A Minibinder Against the C-Terminal Domain of TonB from Roseivirga pacifica

The target is the C-terminal part of the TonB protein from Roseivirga pacifica, and the binder is a small helical protein of 63 residues.

Target sequence: MRLHIMFFLLVFIAASCKHSPPQTKNVRVHTSLPPHYPGGTAAWHNHVRSIIYRPKVDGRIYTGVVFLNFLVKTDSTVSDTQVVRGIHPTYDSLAVSILASSGPWVPATEKGQPVDARQAIRIVFPRLK

Starting binder: MSLFDLLDKILDKIENGEKYSEEEAEELLKELRKLAKEEGDSDDELIRLIYQQILSANQEQEQ

The structures described here are computer models, and the binding outcomes are estimates computed from those models; none of it has been measured in the laboratory.

The first variant makes the replacement Q53K in the binder's third helix, and it brings a large predicted loss of affinity. In the starting design, Q53 lies against target Q119 and hydrogen-bonds to it, while its side chain also hydrogen-bonds to the backbone of target A120. With lysine there, the model no longer settles on a reliable placement for the binder, so no new contacts can be read. A likely reason is that lysine exchanges a compact, neutral amide for a long, charged chain, which matches the polar side chain of Q119 less well. The starting design remains the running best, with Q53 in place.

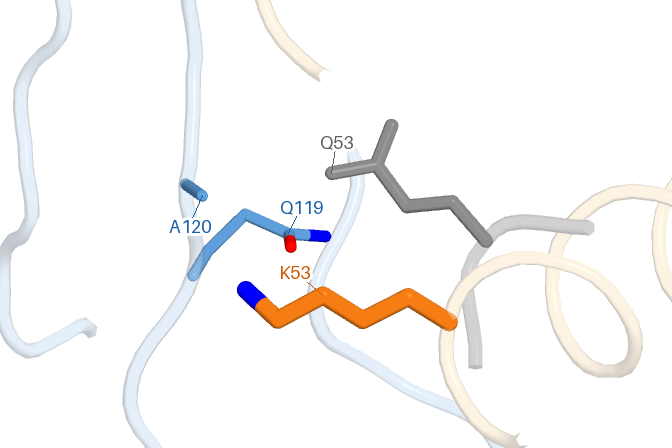
Q53K, with the variant laid onto the earlier design's pose: the old side chain is gray, the new one orange, and target residues Q119 and A120 are blue. Here and below, any dashes link polar atoms that lie close in one sampled model; the text goes by what most predictions agree on, which may be fewer bonds.

The next variant, E15Y, changes a residue of the binder's first helix. Predicted binding is again greatly reduced. E15 does several jobs in the starting design: it lies against target T41 and H45, hydrogen-bonds to H45, and forms a salt bridge with target R122. The variant has no dependable modelled pose, so what Y15 would touch is unknown. Tyrosine is neutral and cannot replace the salt bridge to R122, and that lost charge pairing probably contributes to the result. E15 is kept.

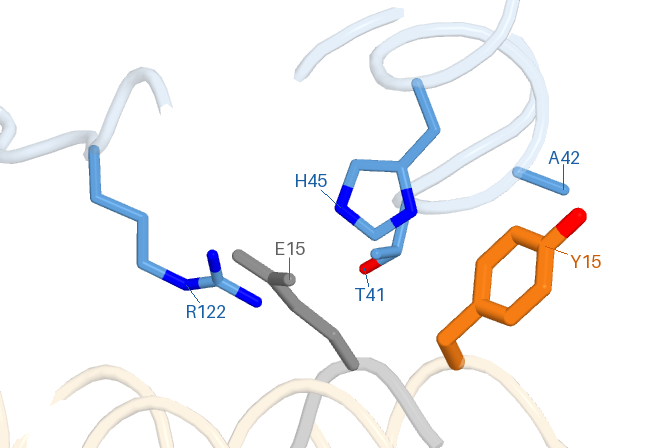
E15Y, shown with target residues T41, A42, H45 and R122.

L46F enlarges a side chain in the middle of the third helix, and the modelled interaction gets stronger. L46 makes only slight contact with target V84 and A120. F46 rests firmly on both and reaches target F67 as well. The binder also shifts: D8 now lies against F67, E45 gains a hydrogen bond to target N69, and I50 meets A120, while L7 gives up its contact with F67. The gain plausibly comes from the larger aromatic ring covering more of this nonpolar surface, though the shift may contribute. L46F is carried forward, and the variants that follow are built on it.

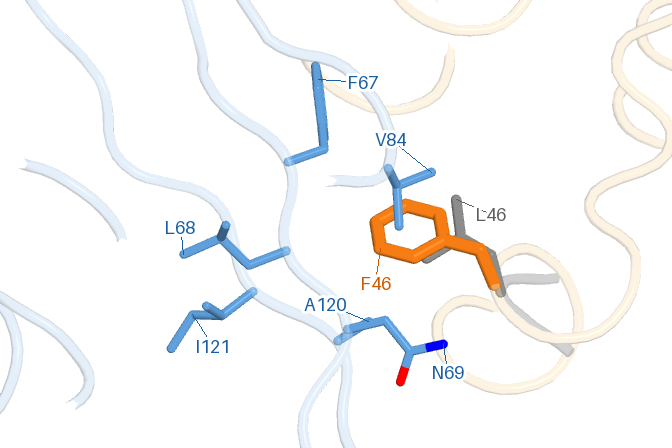
L46F, shown with target residues F67, L68, N69, V84, A120 and I121.

D41Y, near the start of the third helix, leaves predicted affinity essentially unchanged. D41 has no lasting contact with the target, and Y41 only grazes target V84. The pose moves a little, and the contacts trade places: D12 comes to lie against target R122, while E45 loses both its hydrogen bond to N69 and its salt bridge with target R118. A glancing contact from one tyrosine is perhaps too little to add much, and the contacts gained and lost elsewhere may roughly cancel. The running best keeps D41.

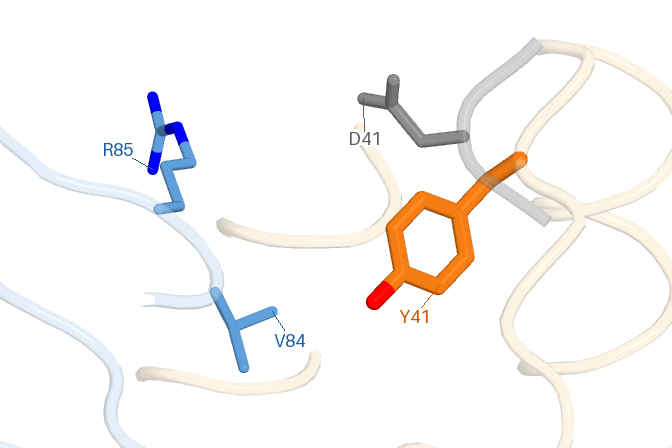
D41Y, shown with target residues V84 and R85.

L49Q places a polar side chain where the third helix meets the target, and it causes a large predicted loss. In the running best, L49 lies against target R118, Q119 and A120. Once it is glutamine, the model cannot place the binder with any confidence. Glutamine is close to leucine in size, so the change in polarity is the likelier problem: a nonpolar side chain that was covered by the target has become one that prefers water or hydrogen-bonding partners. L49 stays.

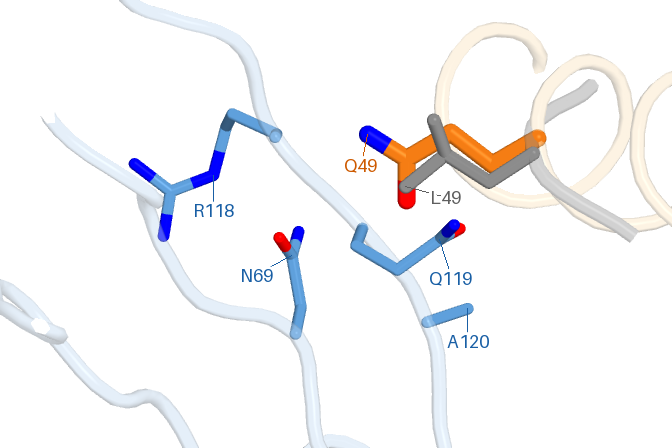
L49Q, with the variant laid onto the earlier design's pose, shown with target residues N69, R118, Q119 and A120.

Two replacements in the third helix are then made together, D43N and I50P. Predicted binding falls steeply. Before the change, D43 makes only a faint contact with target V84, while I50 lies against target A120. Afterwards neither residue has a trustworthy position. Proline is well known for disrupting helices, and position 50 is inside one, so I50P is the natural suspect. The pair was not separated, however, and D43N cannot be cleared. Neither replacement is kept.

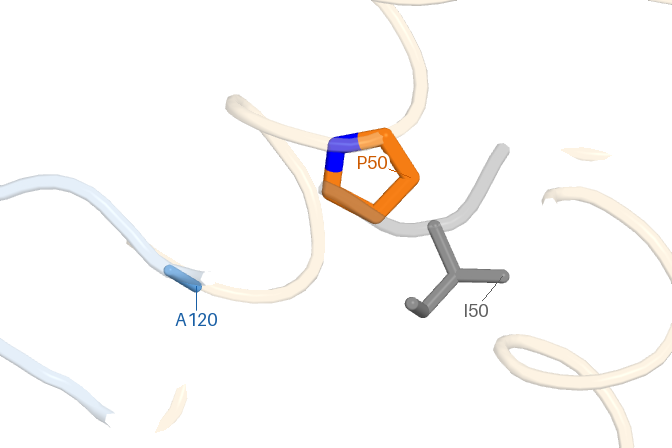
I50P, from the variant that also carries D43N, shown with target residue A120.

F4W exchanges one aromatic residue for a larger one near the beginning of the first helix. The result is a large predicted loss. F4 lies against target F67, V84 and R85, a mixture of nonpolar surface and the long side chain of an arginine. Tryptophan is also suited to such surroundings in general, yet here no reliable pose emerges. Its greater bulk may be hard to fit into the interface as it is currently arranged, but the contacts cannot confirm this. F4 remains in the running best.

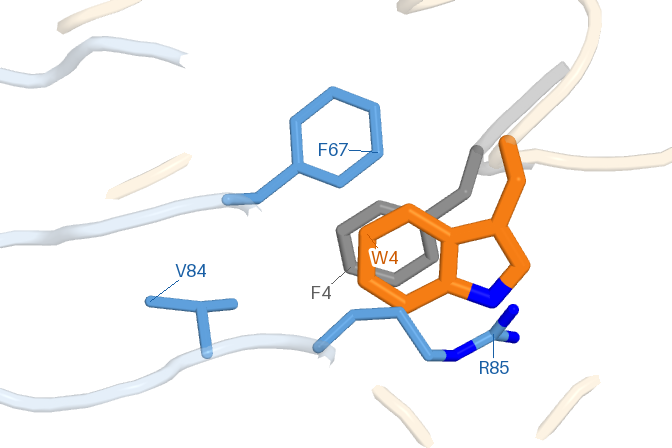
F4W, with the variant laid onto the earlier design's pose, shown with target residues F67, V84 and R85.

D43V replaces a charged residue of the third helix with a small nonpolar one, and predicted affinity increases. The local contact hardly changes: both D43 and V43 touch target V84 only lightly. The binder shifts, and E45 loses its hydrogen bond to N69 and its salt bridge with R118, so the list of contacts alone does not explain the improvement. One possible reason is that valine is more at ease than a charged aspartate beside the nonpolar V84. D43V joins L46F in the running best.

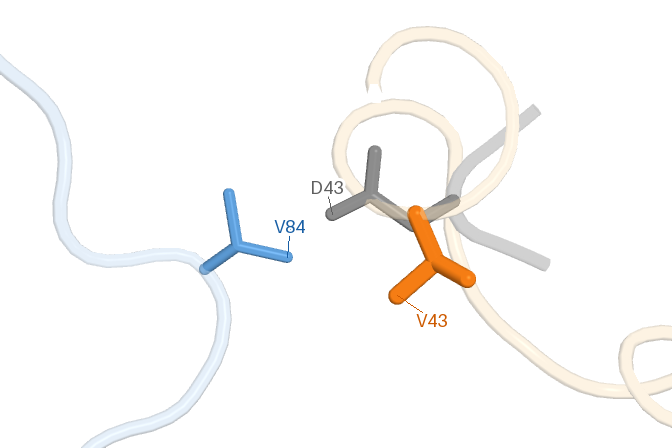
D43V, with the old binder laid onto the new pose, shown with target residue V84.

The following variant combines L11W in the first helix with I50M in the third, and the modelled interaction becomes weaker. L11 lies against target F67 and R122; W11 touches both and adds target A120 and I121. I50 had been resting on A120, but M50 has no lasting contact with the target, and the whole pose moves. The wide tryptophan may claim space near A120 at the expense of position 50, although the two changes were made together and their effects cannot be divided. The running best retains L11 and I50.

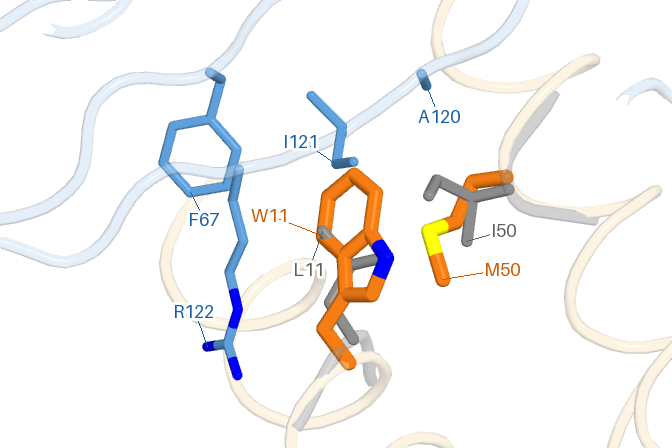
L11W and I50M together, shown with target residues F67, A120, I121 and R122.

F4W is tried again, this time with L11M, and the pair gives a predicted gain. W4 lies against the same target residues as F4 did: F67, V84 and R85. M11 keeps the contacts of L11 with F67 and R122 and adds I121, while D8 moves away from F67. Methionine's flexible chain may help the first helix accommodate the larger tryptophan. That remains a guess, because the earlier F4W variant also lacked V43, and L11M has not been tested alone. The gain belongs to the pair, and both replacements are carried forward.

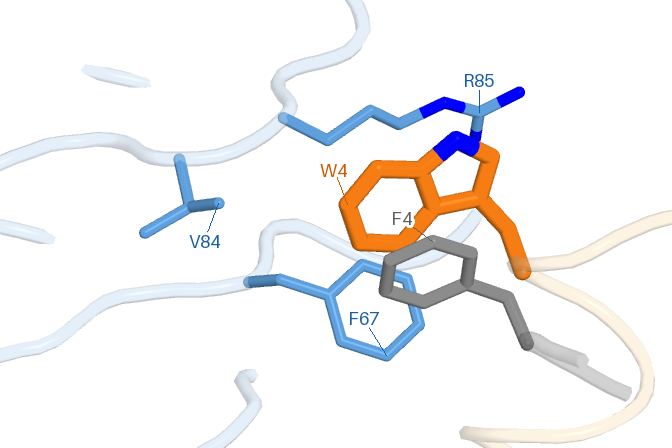
F4W, from the variant that also carries L11M, shown with target residues F67, V84 and R85.

S56Q lengthens a polar side chain towards the end of the third helix. Predicted binding is unchanged. S56 lies against target P34, and so does Q56. Nearby, Q53 no longer lies against Q119, though its hydrogen bonds remain. Glutamine is larger than serine but equally uncharged, which may be why the site accepts it without any clear benefit. The running best keeps S56.

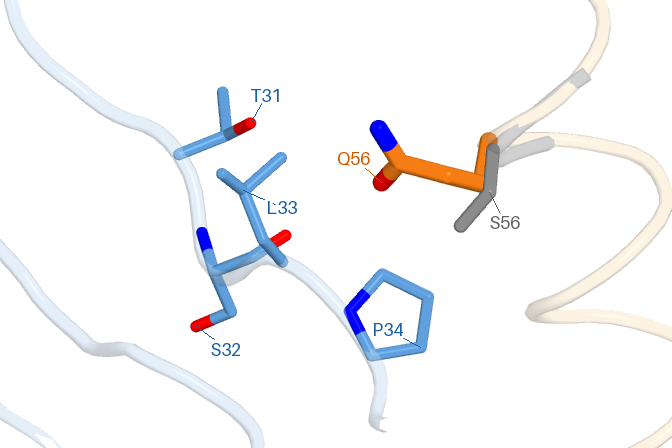
S56Q, shown with target residues T31, S32, L33 and P34.

E26I, in the second helix, also makes no real difference to predicted affinity. Neither E26 nor I26 has a lasting contact with the target. The change from a charged side chain to a nonpolar one is substantial, but away from the interface it probably has little to act on. E26 is retained.

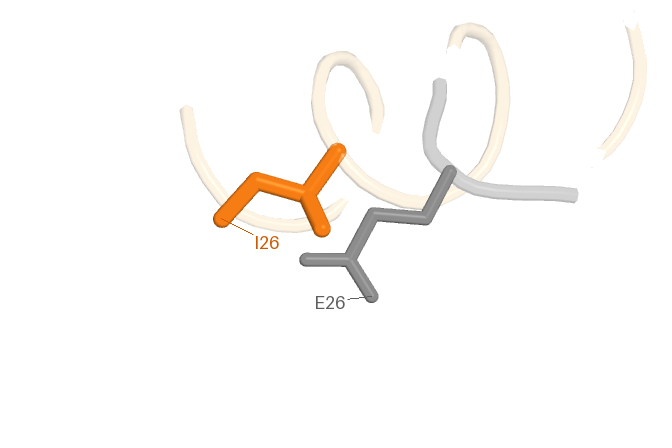
E26I, with no target residue close enough to be drawn.

R48E and S56Q come next, both in the third helix, and the modelled interaction is about as strong as before. Residue 48 has no steady contact with the target as either arginine or glutamate, even though its charge is reversed. Residue 56 lies against P34 in both forms. The pose shifts slightly, E45 regains a hydrogen bond to N69, and Q53 loses its packing against Q119. The small gain and the small loss may offset each other. Neither replacement is adopted.

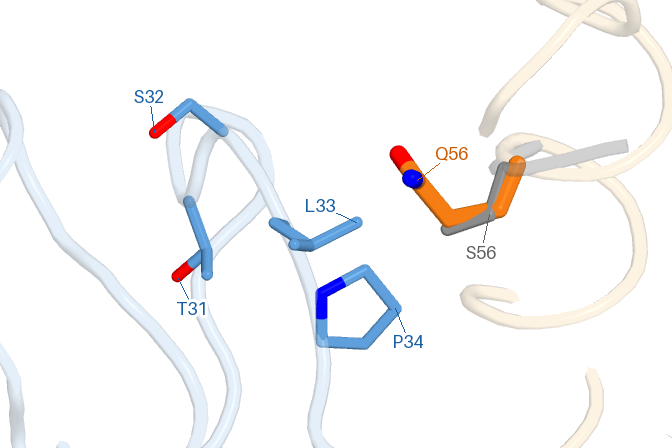
S56Q, from the variant that also carries R48E, with the old binder laid onto the new pose, shown with target residues T31, S32, L33 and P34.

Q59R introduces a positive charge near the end of the third helix, with no meaningful change in predicted affinity. Q59 brushes target T31, whereas the longer R59 reaches across to lie against target A15. The pose moves as well. Alanine offers arginine's charge nothing to pair with, so the new contact may be worth little. Q59 stays in the running best.

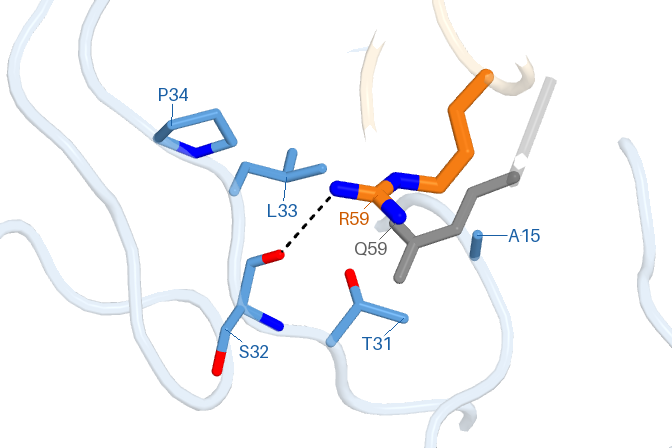
Q59R, shown with target residues A15, T31, S32, L33 and P34.

M11F is combined with S56Q, and predicted affinity decreases. F11 keeps the contacts of M11 with F67, I121 and R122 and adds A120. Residue 56 still lies against P34. Elsewhere L7 gains contact with F67, but I50 loses its hold on A120. S56Q was neutral by itself, so suspicion falls on M11F; the rigid ring may crowd I50 away from A120. Even so, the two changes could be acting together. M11 and S56 are both kept.

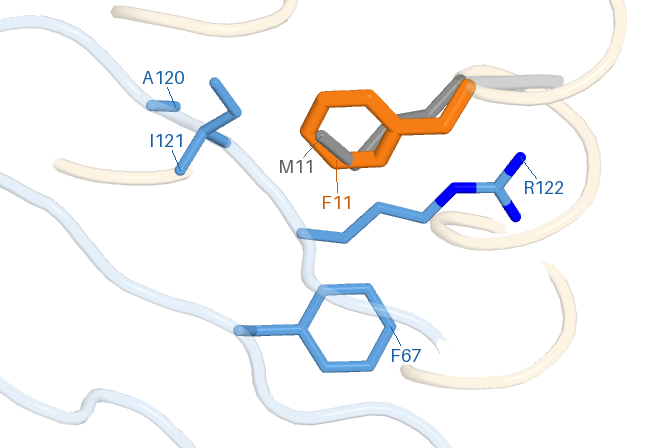
M11F, from the variant that also carries S56Q, shown with target residues F67, A120, I121 and R122.

E60Q removes a negative charge from the loop after the third helix, and predicted binding stays level. Neither E60 nor Q60 makes a steady contact with the target. With no partner on the target to lose, the missing charge probably matters little. The running best keeps E60.

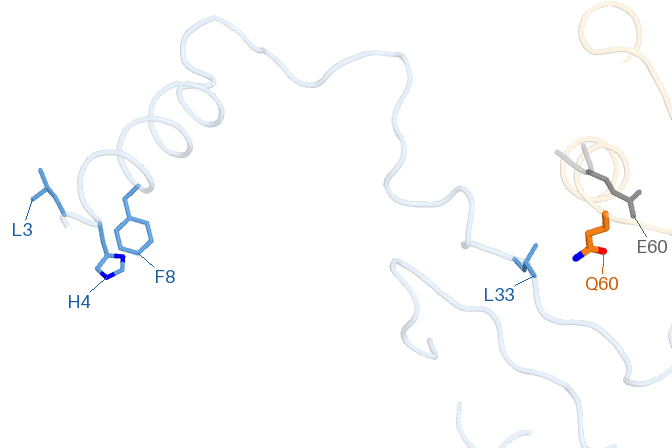
E60Q, shown with target residues L3, H4, F8 and L33.

M11F is now paired with Q53K, and predicted affinity is about the same as that of the running best. F11 again touches F67, A120, I121 and R122. K53 keeps a hydrogen bond to the backbone of A120 but gives up both the packing and the hydrogen bond to Q119. L7 gains contact with F67, and L49 gains contact with N69. These additions may compensate for what K53 loses, though the pairing does not show how each change would fare alone. Neither is carried forward.

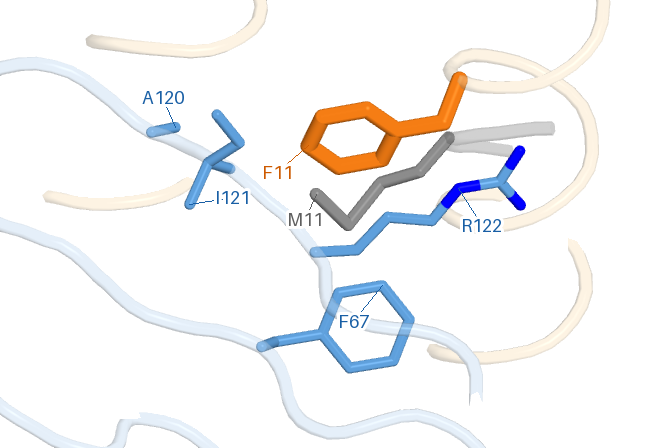
M11F, from the variant that also carries Q53K, shown with target residues F67, A120, I121 and R122.

The overall best is therefore the design that carries F4W, L11M, D43V and L46F, with a large predicted gain in affinity over the starting binder.

Final binder: MSLWDLLDKIMDKIENGEKYSEEEAEELLKELRKLAKEEGDSVDEFIRLIYQQILSANQEQEQ

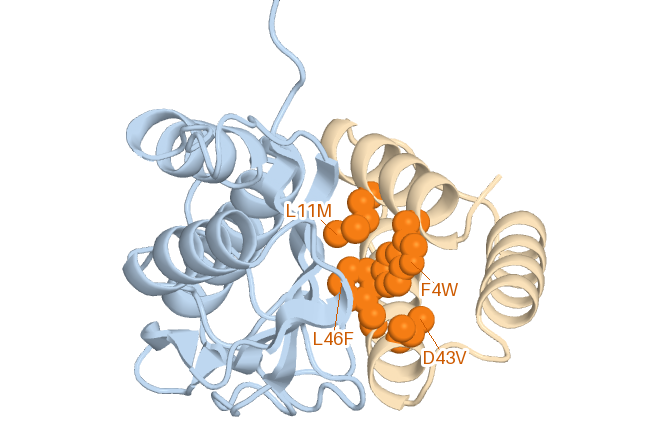
The whole final complex, with the target pale blue, the binder pale orange, and the side chains that differ from the start shown as orange spheres.

What this target wants from a binder, according to the predictions, is a nonpolar core with a few well-placed polar contacts around it. The core forms over target F67, V84 and A120. At position 46 the predictions favor phenylalanine over leucine, and at position 43 valine over aspartate. Position 4 calls for an aromatic residue, but tryptophan is favored only in the later background, alongside M11 and V43. Position 49 needs to stay nonpolar, since glutamine there is predicted to be very costly. Isoleucine at 50 looks worth keeping for its contact with A120, although both of its replacements were tested with other changes. Methionine suits position 11 in the best design; larger aromatic residues there touch more of the target without any predicted gain, again only in combinations.

Around this core, charge and hydrogen bonding matter. Target R122 is met by the acidic residues D8, D12 and E15, and the one replacement tried among them, E15Y, is strongly disfavored. Glutamine at 53 suits Q119 and the backbone of A120; lysine is predicted to be harmful in the starting design, yet tolerated later beside F11. E45 seems less critical, because its contacts with N69 and R118 can disappear without a predicted loss.

Position 56 accepts serine or glutamine against P34, and positions 26, 41, 59 and 60 tolerate the changes tried, as does 48 when changed together with 56. The predictions advise against polar side chains in the nonpolar core, the loss of the acidic partner at 15, and proline within the third helix, with the caution that proline was never tested alone. They also suggest that added contacts are a poor guide by themselves, and that a replacement which fails in one background may deserve another try in a different one.